Designing an antibody around an arginine of ribosomal protein uS8

An arginine on a loop of uS8, a protein of the bacterial small ribosomal subunit, is held by both chains of the starting antibody Fv. Two light-chain glutamates pair with its charge while the heavy chain hydrogen-bonds to its backbone. Every structure and every effect on binding here comes from computation, not experiment.

The target: MLDTISDMLTRIRNAQMAGHEEVEIPFSKLKLAIAKILEEKNFIESVEKDGEGTGKKVRIQLKYENISNNKRVPFIKGIRRVSREGQRIYAKKSEIKSVKNGYGFSVVSTSRGVMTGESARKNGLGGEVICEVW

The starting antibody: VH: EVQLEESGPELVKPGASVKISCKASGYDFASYAINWLRQKPGQGLEWIGWVITLSKYYNEKFKDKATLTADTSSSIVYMHLSSLTSDDNAVYFCTRGDKNGPAAYWGEGTLLTVSS VL: DILMTQTPLSLPVSLGDQASISCRSSQSLSEPGLPTVLEWYLQKPGQSPTLLIYKVSNRASGVPDRFSGSGSGTDFTLKISRVEAEDLGVYYCFQEHNYPLTFGAGTKLEVK

Co-folded model of the target and the binder:
């Protein structure tokens, strides 16, 4: 199976660089779950499942921040894969690091499921550090 | 409603392999981990590992015995057990975690019998 | 690996009595500023286990208030204030402090 997380992150990054209002990503349950975390953290405007059958997709409304009357920047400043197929990165609950001094967050896979690093620490859980967003 | 439907009992010969399934329904499959547990006859519980779509973690004791995979399109988790011996006789449970723990929801268990 | 030691292994009681089950870990389950993740499960004969207590002292949904959990560090206790017939079975403690996740050997609660 292809690394669908890396594909999703690349599509978001490219859409933001192009200044698009939205990005469409081929549907998967995992991609939707990650996008919902981004929405809950207010890093995107919204996310919806759209379409039917093999044409199903995750539609993300991208979030921008106005810095002047005619200039805006992506709200997501950076997004990177941490754990890779060739090198998995595991952390104990005490080793889950703050992202950009608390301005961002990490996504962690735990015995309970996928959550933010802050949520994993709050629940006393360690796991695999998937990606970081800031 | 969360449901975990395990495959039925298995009777196998020593040295064979078996693939036990756990079909999940009633929740967002990709967001939650499935944990696998073992209970030998008359004995307690052992944790084997957990799996989410692309992420898994094994108890080192089972790393050479068990392989966990997930099929997101069908919402099924599989556990492949290899090189079976009578030491592998047990009931195998799949569980789904939540904020309360890794085993808030339990499958019915799959009885594995290895006999010569 | 964190060894979880339960005592007693068998606990005969009369219905209506208080019961107390001990669980001791080989390492402290405490981390400064982080919750202790220790759970209790009940397995009735012929059934899958069910969650009773999480994070040391929190009752899972639908669990009667006669069940209480307590403890810290290496020593944890499950108490049943008035044992009822439906409480009989094997009780397991379970730690999520470090991988691998580990259970105690179980305590069988049974009628005298």
């Amino acid at each position: 199976m292809l690394d669908t997380i890396s594909d999703m992150l690349t599509r978001i990054r490219n859409a933001q660089m192009a200044g698009h209002e939205e990005v469409e990503i081929p549907f998967s349950k995992l991609k939707l779950a990650i996008a919902k975390i981004l929405e809950e953290k207010n890093f995107i405007e919204s996310v919806e499942k759209d379409g039917e059958g093999t044409g199903k997709k995750v539609r993300i409304q991208l979030k921008y921040e106005n810095i002047s009357n005619n200039k805006r920047v992506p709200f997501i400043k950076g997004i990177r894969r941490v754990s890779r197929e060739g090198q998995r990165i595991y952390a104990k609950k005490s080793e889950i690091k703050s992202v950009k001094n608390g301005y961002g967050f990490s996504v962690v896979s735990t015995s309970r499921g996928v959550m933010t690093g802050e949520s994993a620490r709050k629940n006393g859980l360690g796991g695999e550090v998937i990606c970081e967003v800031w | 409603e969360v449901q975990l439907e395990e495959s039925g009992p298995e009777l196998v010969k020593p040295g064979a392999s078996v693939k036990i399934s756990c079909k999940a329904s009633g929740y967002d499959f990709a967001s939650y981990a499935i944990n696998w547990l073992r209970q030998k006859p008359g004995q307690g519980l052992e944790w084997i590992g957990w799996v989410i779509t692309l992420s898994k973690y094994y108890n080192e004791k089972f790393k050479d015995k068990a392989t966990l995979t997930a099929d997101t399109s069908s919402s099924i988790v599989y556990m492949h057990l290899s090189s079976l011996t009578s030491d592998d006789n047990a009931v195998y449970f799949c569980t789904r975690g939540d904020k309360n723990g890794p085993a808030a929801y339990w499958g019915e268990g799959t009885l594995l019998t290895v006999s010569s | 690996d964190i060894l979880m030691t339960q005592t007693p292994l068998s606990l005969p009681v009369s219905l209506g009595d208080q019961a107390s089950i001990s669980c001791r870990s080989s390492q402290s389950l405490s981390e400064p500023g982080l919750p202790t993740v220790l759970e209790w499960y009940l397995q009735k004969p012929g059934q899958s286990p069910t969650l009773l207590i999480y994070k040391v002292s929190n009752r899972a949904s639908g669990v009667p208030d006669r069940f209480s959990g307590s403890g810290s560090g290496t020593d944890f206790t499950l108490k049943i204030s008035r044992v009822e017939a439906e409480d009989l079975g094997v009780y397991y403690c379970f730690q999520e402090h470090n991988y691998p996740l580990t259970f105690g050997a179980g305590t069988k609660l049974e009628v005298k």

Numbering runs sequentially along each chain. The arginine is target R112, and its partners are light-chain E39 and E96. The heavy chain covers target residues 109 to 114 and the helix bearing K29 and L30, while the first light-chain loop lies against target K93, S94 and residues 121 to 124. Each mutant is made from, and compared with, the best design so far, the incumbent.

Heavy-chain D28Y with light-chain L34Y/E96H is predicted to bind far worse. No reliable pose emerges, so the cause is uncertain. One suspect is the loss of E96, which hydrogen-bonds to target S111 and offers R112 a negative charge that histidine cannot supply.

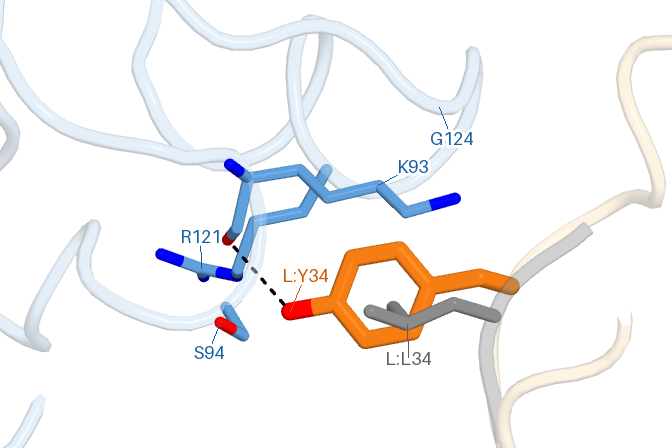
Light-chain L34Y near target K93, S94 and R121, with the old side chain gray, the new one orange and target residues blue. In every panel, a dashed line is a polar contact in that particular model; a bond that most other predictions lack is treated as absent in the text.

Heavy-chain I52N is computed to be favorable and becomes the incumbent. In the second heavy-chain loop, isoleucine rests against target S109, G113 and V114, whereas asparagine hydrogen-bonds to S109, suggesting that this hydroxyl prefers a polar partner. Heavy-chain L54 also gains contact with target I130, though light-chain Y99 loses its bond to the G126 backbone.

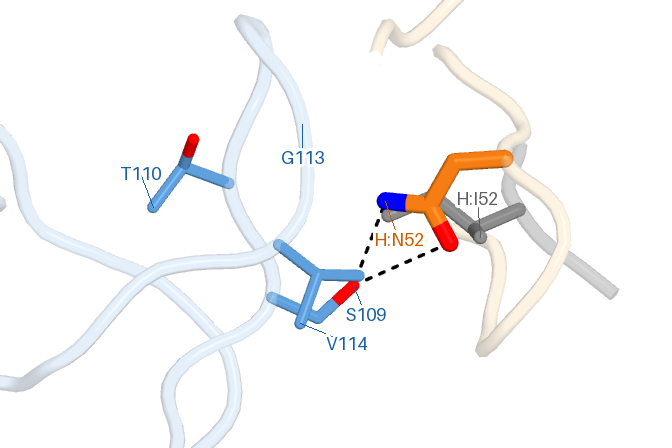
Heavy-chain I52N beside target S109, T110, G113 and V114.

Combining heavy-chain N52D/A104S with light-chain L34F makes predicted binding far worse and leaves no dependable pose. Aspartate puts a charge where asparagine bonds to target S109, which may be costly, while A104 has no steady target contact to lose.

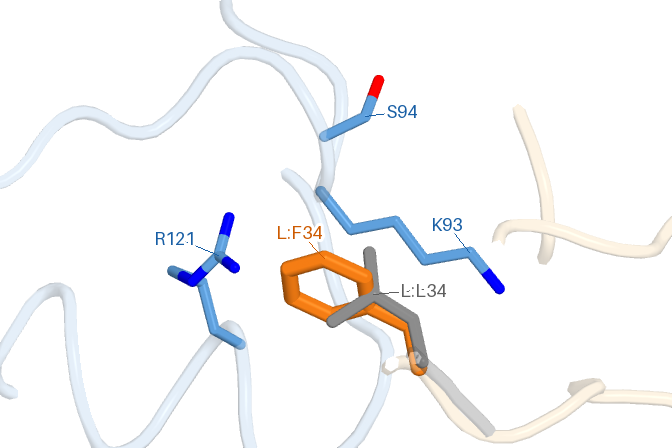
Light-chain L34F, laid onto the earlier pose, near target K93, S94 and R121.

Light-chain L34F alone leaves predicted binding about level, so the incumbent stays. Phenylalanine covers target K93, S94 and R121 just as leucine does. That points to the heavy-chain pair in the previous mutant, without separating the two.

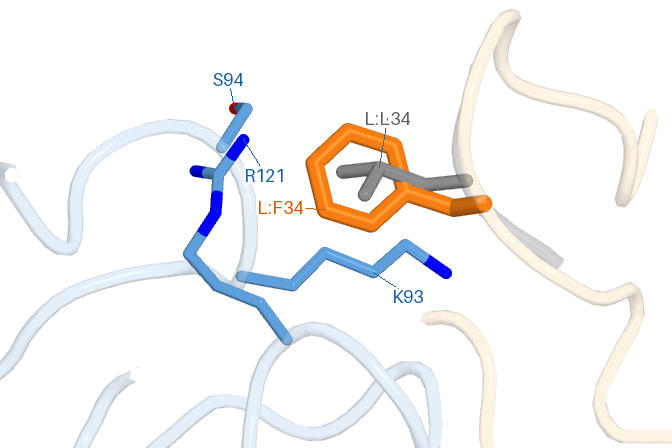
Light-chain L34F beside target K93, S94 and R121.

Heavy-chain A33P/L54Y with light-chain L34A is computed to be strongly unfavorable, and the complex cannot be placed with confidence. Proline could distort the loop against target S111 and R112, tyrosine could crowd the hydrophobic patch of I5, L30, V114 and I130, and alanine offers K93 and R121 less surface. Any of these might contribute.

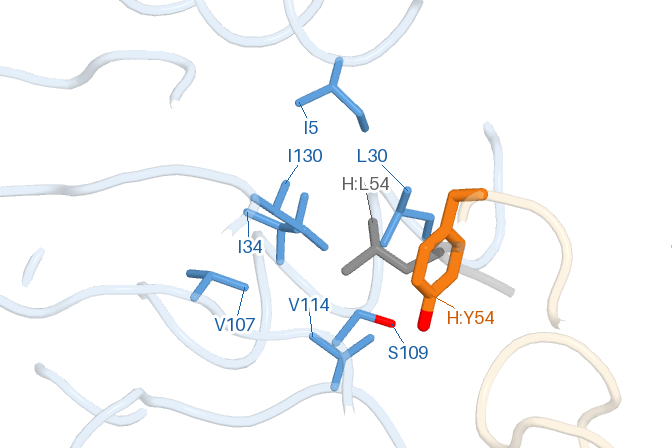
Heavy-chain L54Y among target I5, L30, V114 and I130.

With heavy-chain S55I, the antibody is predicted to bind worse. Serine hydrogen-bonds to target S109 and E128, while isoleucine only leans against them and I130. The added nonpolar contact apparently fails to repay the lost bonds.

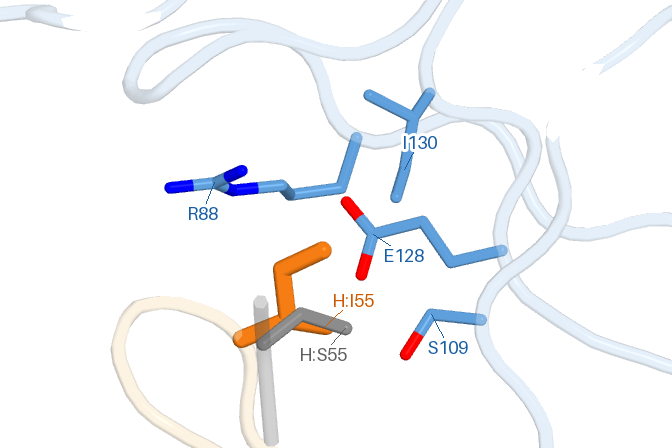
Heavy-chain S55I near target S109, E128 and I130.

Heavy-chain W50L/T53N plus light-chain L29I is computed to be unfavorable. The broad tryptophan ring spans target S109, T110 and S111, but leucine reaches only S111. The other two positions graze the target before and after, making the lost ring a plausible, unproven cause.

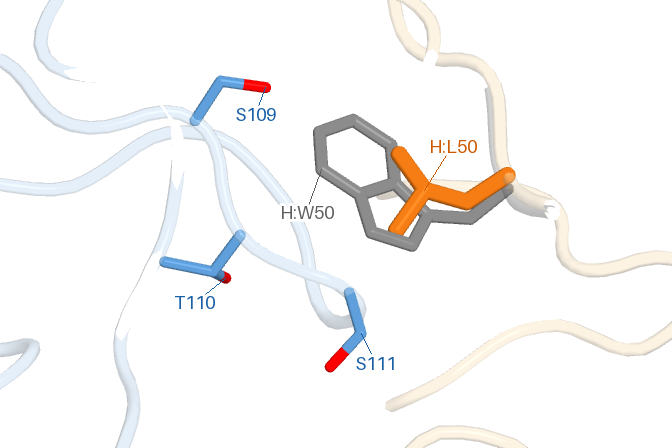
Heavy-chain W50L beside target S109, T110 and S111.

The mutant carrying heavy-chain T53G and light-chain L34E/V37L is predicted to bind far worse. Without a trustworthy pose, explanations are guesses: glycine may loosen its loop, glutamate charges a packing position, and leucine may be too long where valine meets target G124.

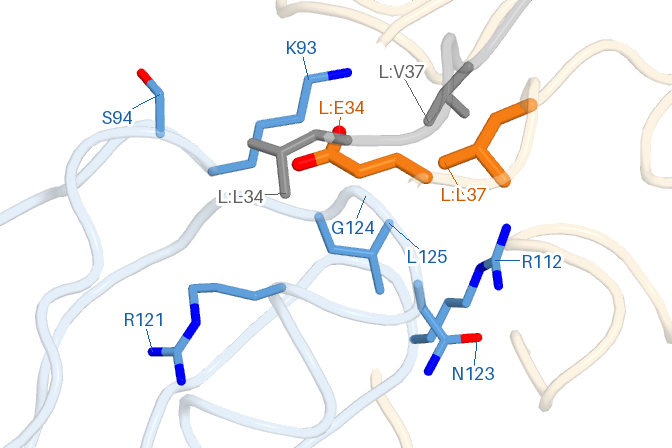
Light-chain L34E/V37L near target K93, S94, R121 and G124.

Heavy-chain S31M/K99Y/N100D is predicted to bind better, and all three substitutions carry forward. In the first loop, methionine reaches target L30 and A33 and makes a backbone-to-backbone hydrogen bond with V114. In the third, tyrosine lies along target R112 to M115 and bonds to the V114 backbone, while aspartate only brushes N123. The old residues all make marginal contact, so fuller packing may explain the gain, though no single substitution can claim it.

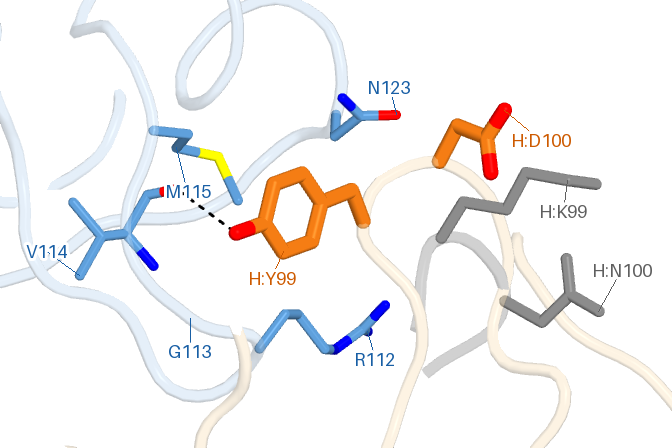
Heavy-chain K99Y/N100D, with the old binder laid onto the new pose, near target R112, V114, M115 and N123.

Light-chain P35Y is computed to be highly unfavorable. The backbone bond to target K93 survives, as does contact with K122 and N123, but G124 is lost and light-chain K55 stops packing against N123. These changes seem small for the effect, so proline's compact, rigid ring may also shape the loop.

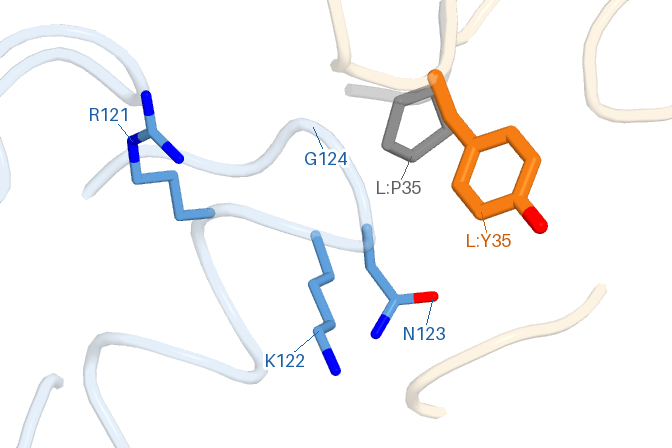
Light-chain P35Y beside target R121, K122, N123 and G124.

Heavy-chain P102Q is predicted to bind better and takes over as incumbent. This third-loop proline scarcely reaches target R112, and glutamine has no consistent target contact. The contacts do not explain the gain.

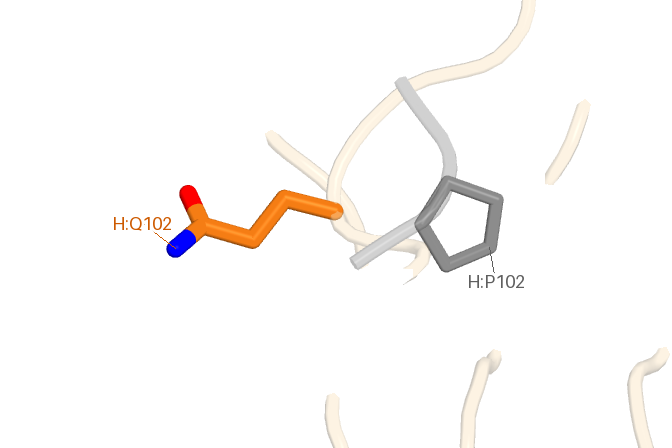
Heavy-chain P102Q, with the old binder laid onto the new pose and no target residue close enough to draw.

Heavy-chain Y99Q is computed to be roughly neutral and is not kept. Glutamine preserves the bond to the target V114 backbone and the contact with M115. Packing against R112 disappears, along with backbone bonds elsewhere to R112 and K29, at little apparent cost.

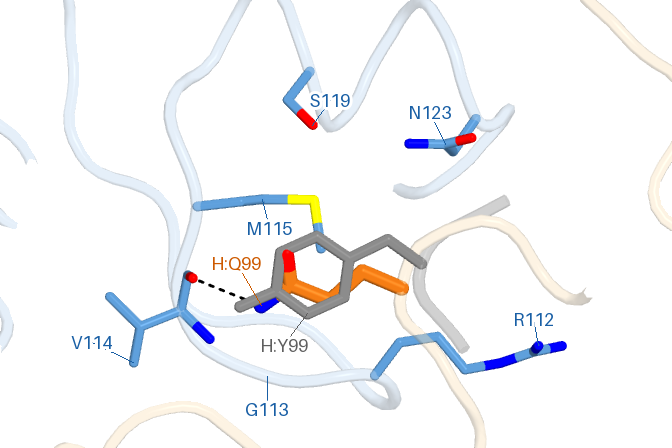
Heavy-chain Y99Q near target R112, V114 and M115.

Predicted binding is worse with heavy-chain W50R. Arginine hydrogen-bonds to target S109 and still touches T110 and S111, and the light chain gains contacts with K92 and S111. Extra bonds seem a poor exchange for the flat ring, perhaps because a charge is costly to bury here.

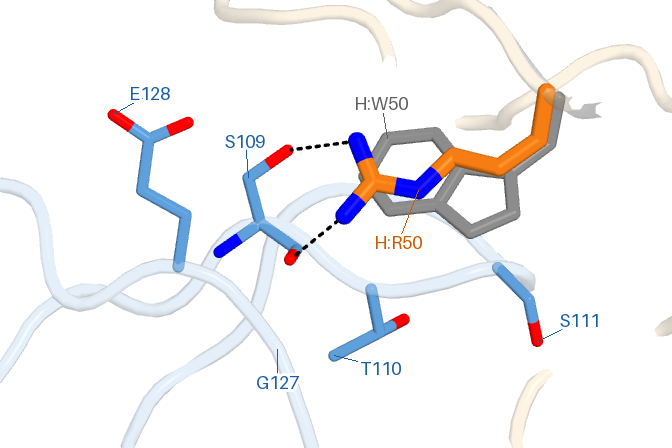
Heavy-chain W50R beside target S109, T110, S111 and E128.

Heavy-chain N52S/Y99P/D100S is predicted to bind about as well as the incumbent, which stays. Serine 52 gives up bonds to target S109 and T110, proline retains only M115, and position 100 still skims N123. The contacts leave unexplained why these losses cost so little.

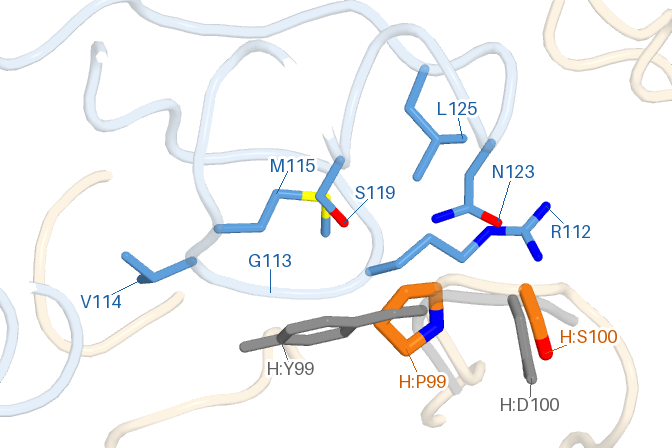
Heavy-chain Y99P/D100S near target R112, V114, M115 and N123.

Heavy-chain M31V with light-chain P35T/Y99N makes little computed difference and is not adopted. Valine keeps the backbone bond to target V114 but loses A33 and I37. Threonine keeps the bond to target K93 and adds one to the K122 backbone, which may compensate, while light-chain Y99 has little contact to lose.

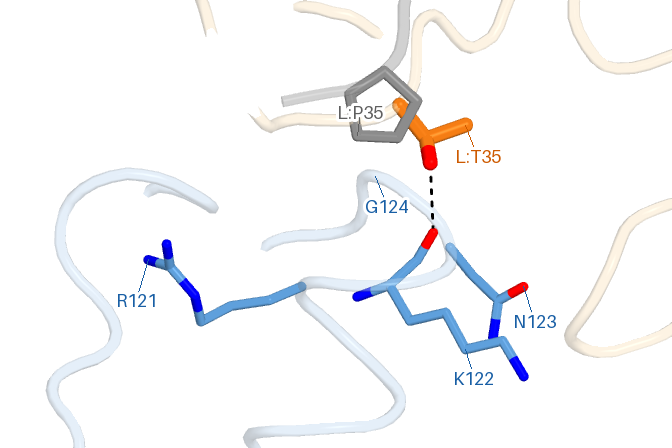
Light-chain P35T beside target R121, K122, N123 and G124.

After heavy-chain Y99F, predicted binding is essentially unchanged and the incumbent remains. The ring still lies against target R112 and M115, so the tyrosine hydroxyl and its bond to V114 look dispensable.

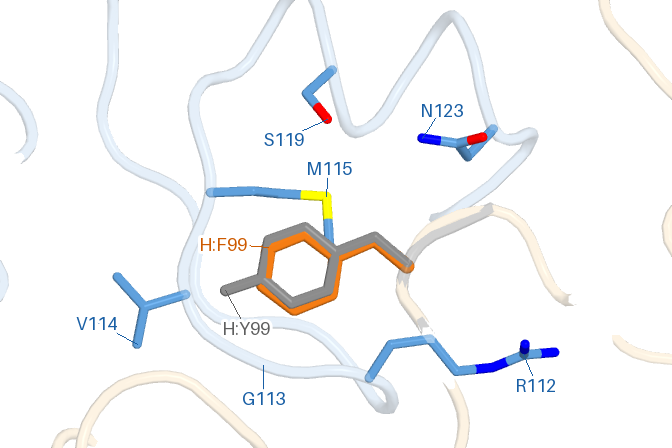
Heavy-chain Y99F near target R112, G113, V114 and M115.

Heavy-chain Y99S is also computed to be about neutral, and tyrosine stays. Serine loses the packing against target R112 and the V114 bond but still touches M115, suggesting that this position needs no large side chain.

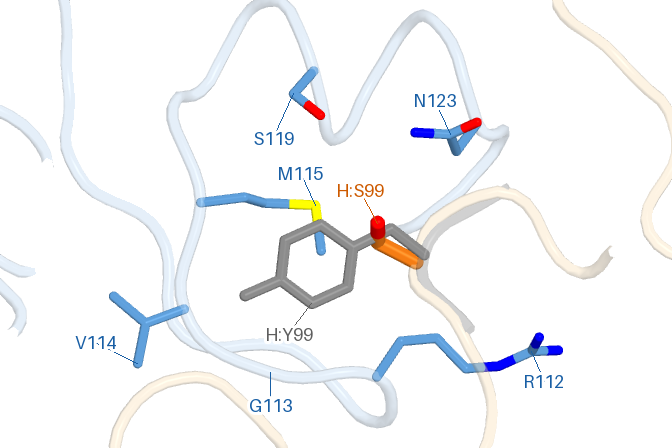
Heavy-chain Y99S near target R112, V114 and M115.

The best design overall carries heavy-chain S31M/I52N/K99Y/N100D/P102Q and the original light chain. It is predicted to bind far better than the start, with moderate confidence in the modelled interface.

Its sequence: VH: EVQLEESGPELVKPGASVKISCKASGYDFAMYAINWLRQKPGQGLEWIGWVNTLSKYYNEKFKDKATLTADTSSSIVYMHLSSLTSDDNAVYFCTRGDYDGQAAYWGEGTLLTVSS VL: DILMTQTPLSLPVSLGDQASISCRSSQSLSEPGLPTVLEWYLQKPGQSPTLLIYKVSNRASGVPDRFSGSGSGTDFTLKISRVEAEDLGVYYCFQEHNYPLTFGAGTKLEVK

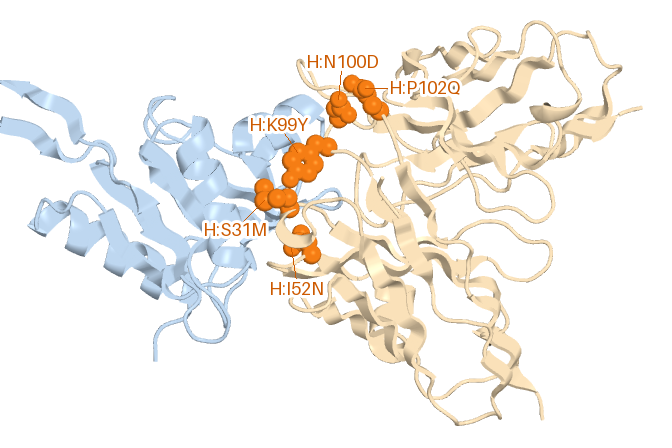
The whole final complex, with the target pale blue, the binder pale orange and side chains that differ from the start as orange spheres.

Against uS8, the predictions favor a mix of flat and polar side chains around target S109 to S111. Heavy-chain W50 does better than arginine, and hydrogen-bonding N52 and S55 each do better than isoleucine, although serine at 52 is tolerated in one combination. The favored design also keeps light-chain E39 and E96 on target R112, heavy-chain L54 in the hydrophobic patch and a small heavy-chain A33 against the target loop, though none is tested alone.

Heavy-chain M31, Y99 and D100 are favored as a set, as is glutamine over proline at 102. Heavy-chain position 99 accepts varied uncharged side chains, all touching target M115. On the light chain, position 34 takes leucine or phenylalanine, and position 35 appears to want something compact, proline or possibly threonine. The predictions argue against a bulky aromatic there, against giving up heavy-chain W50, and against trading the hydrogen bonds to target S109 and E128 for hydrophobic bulk.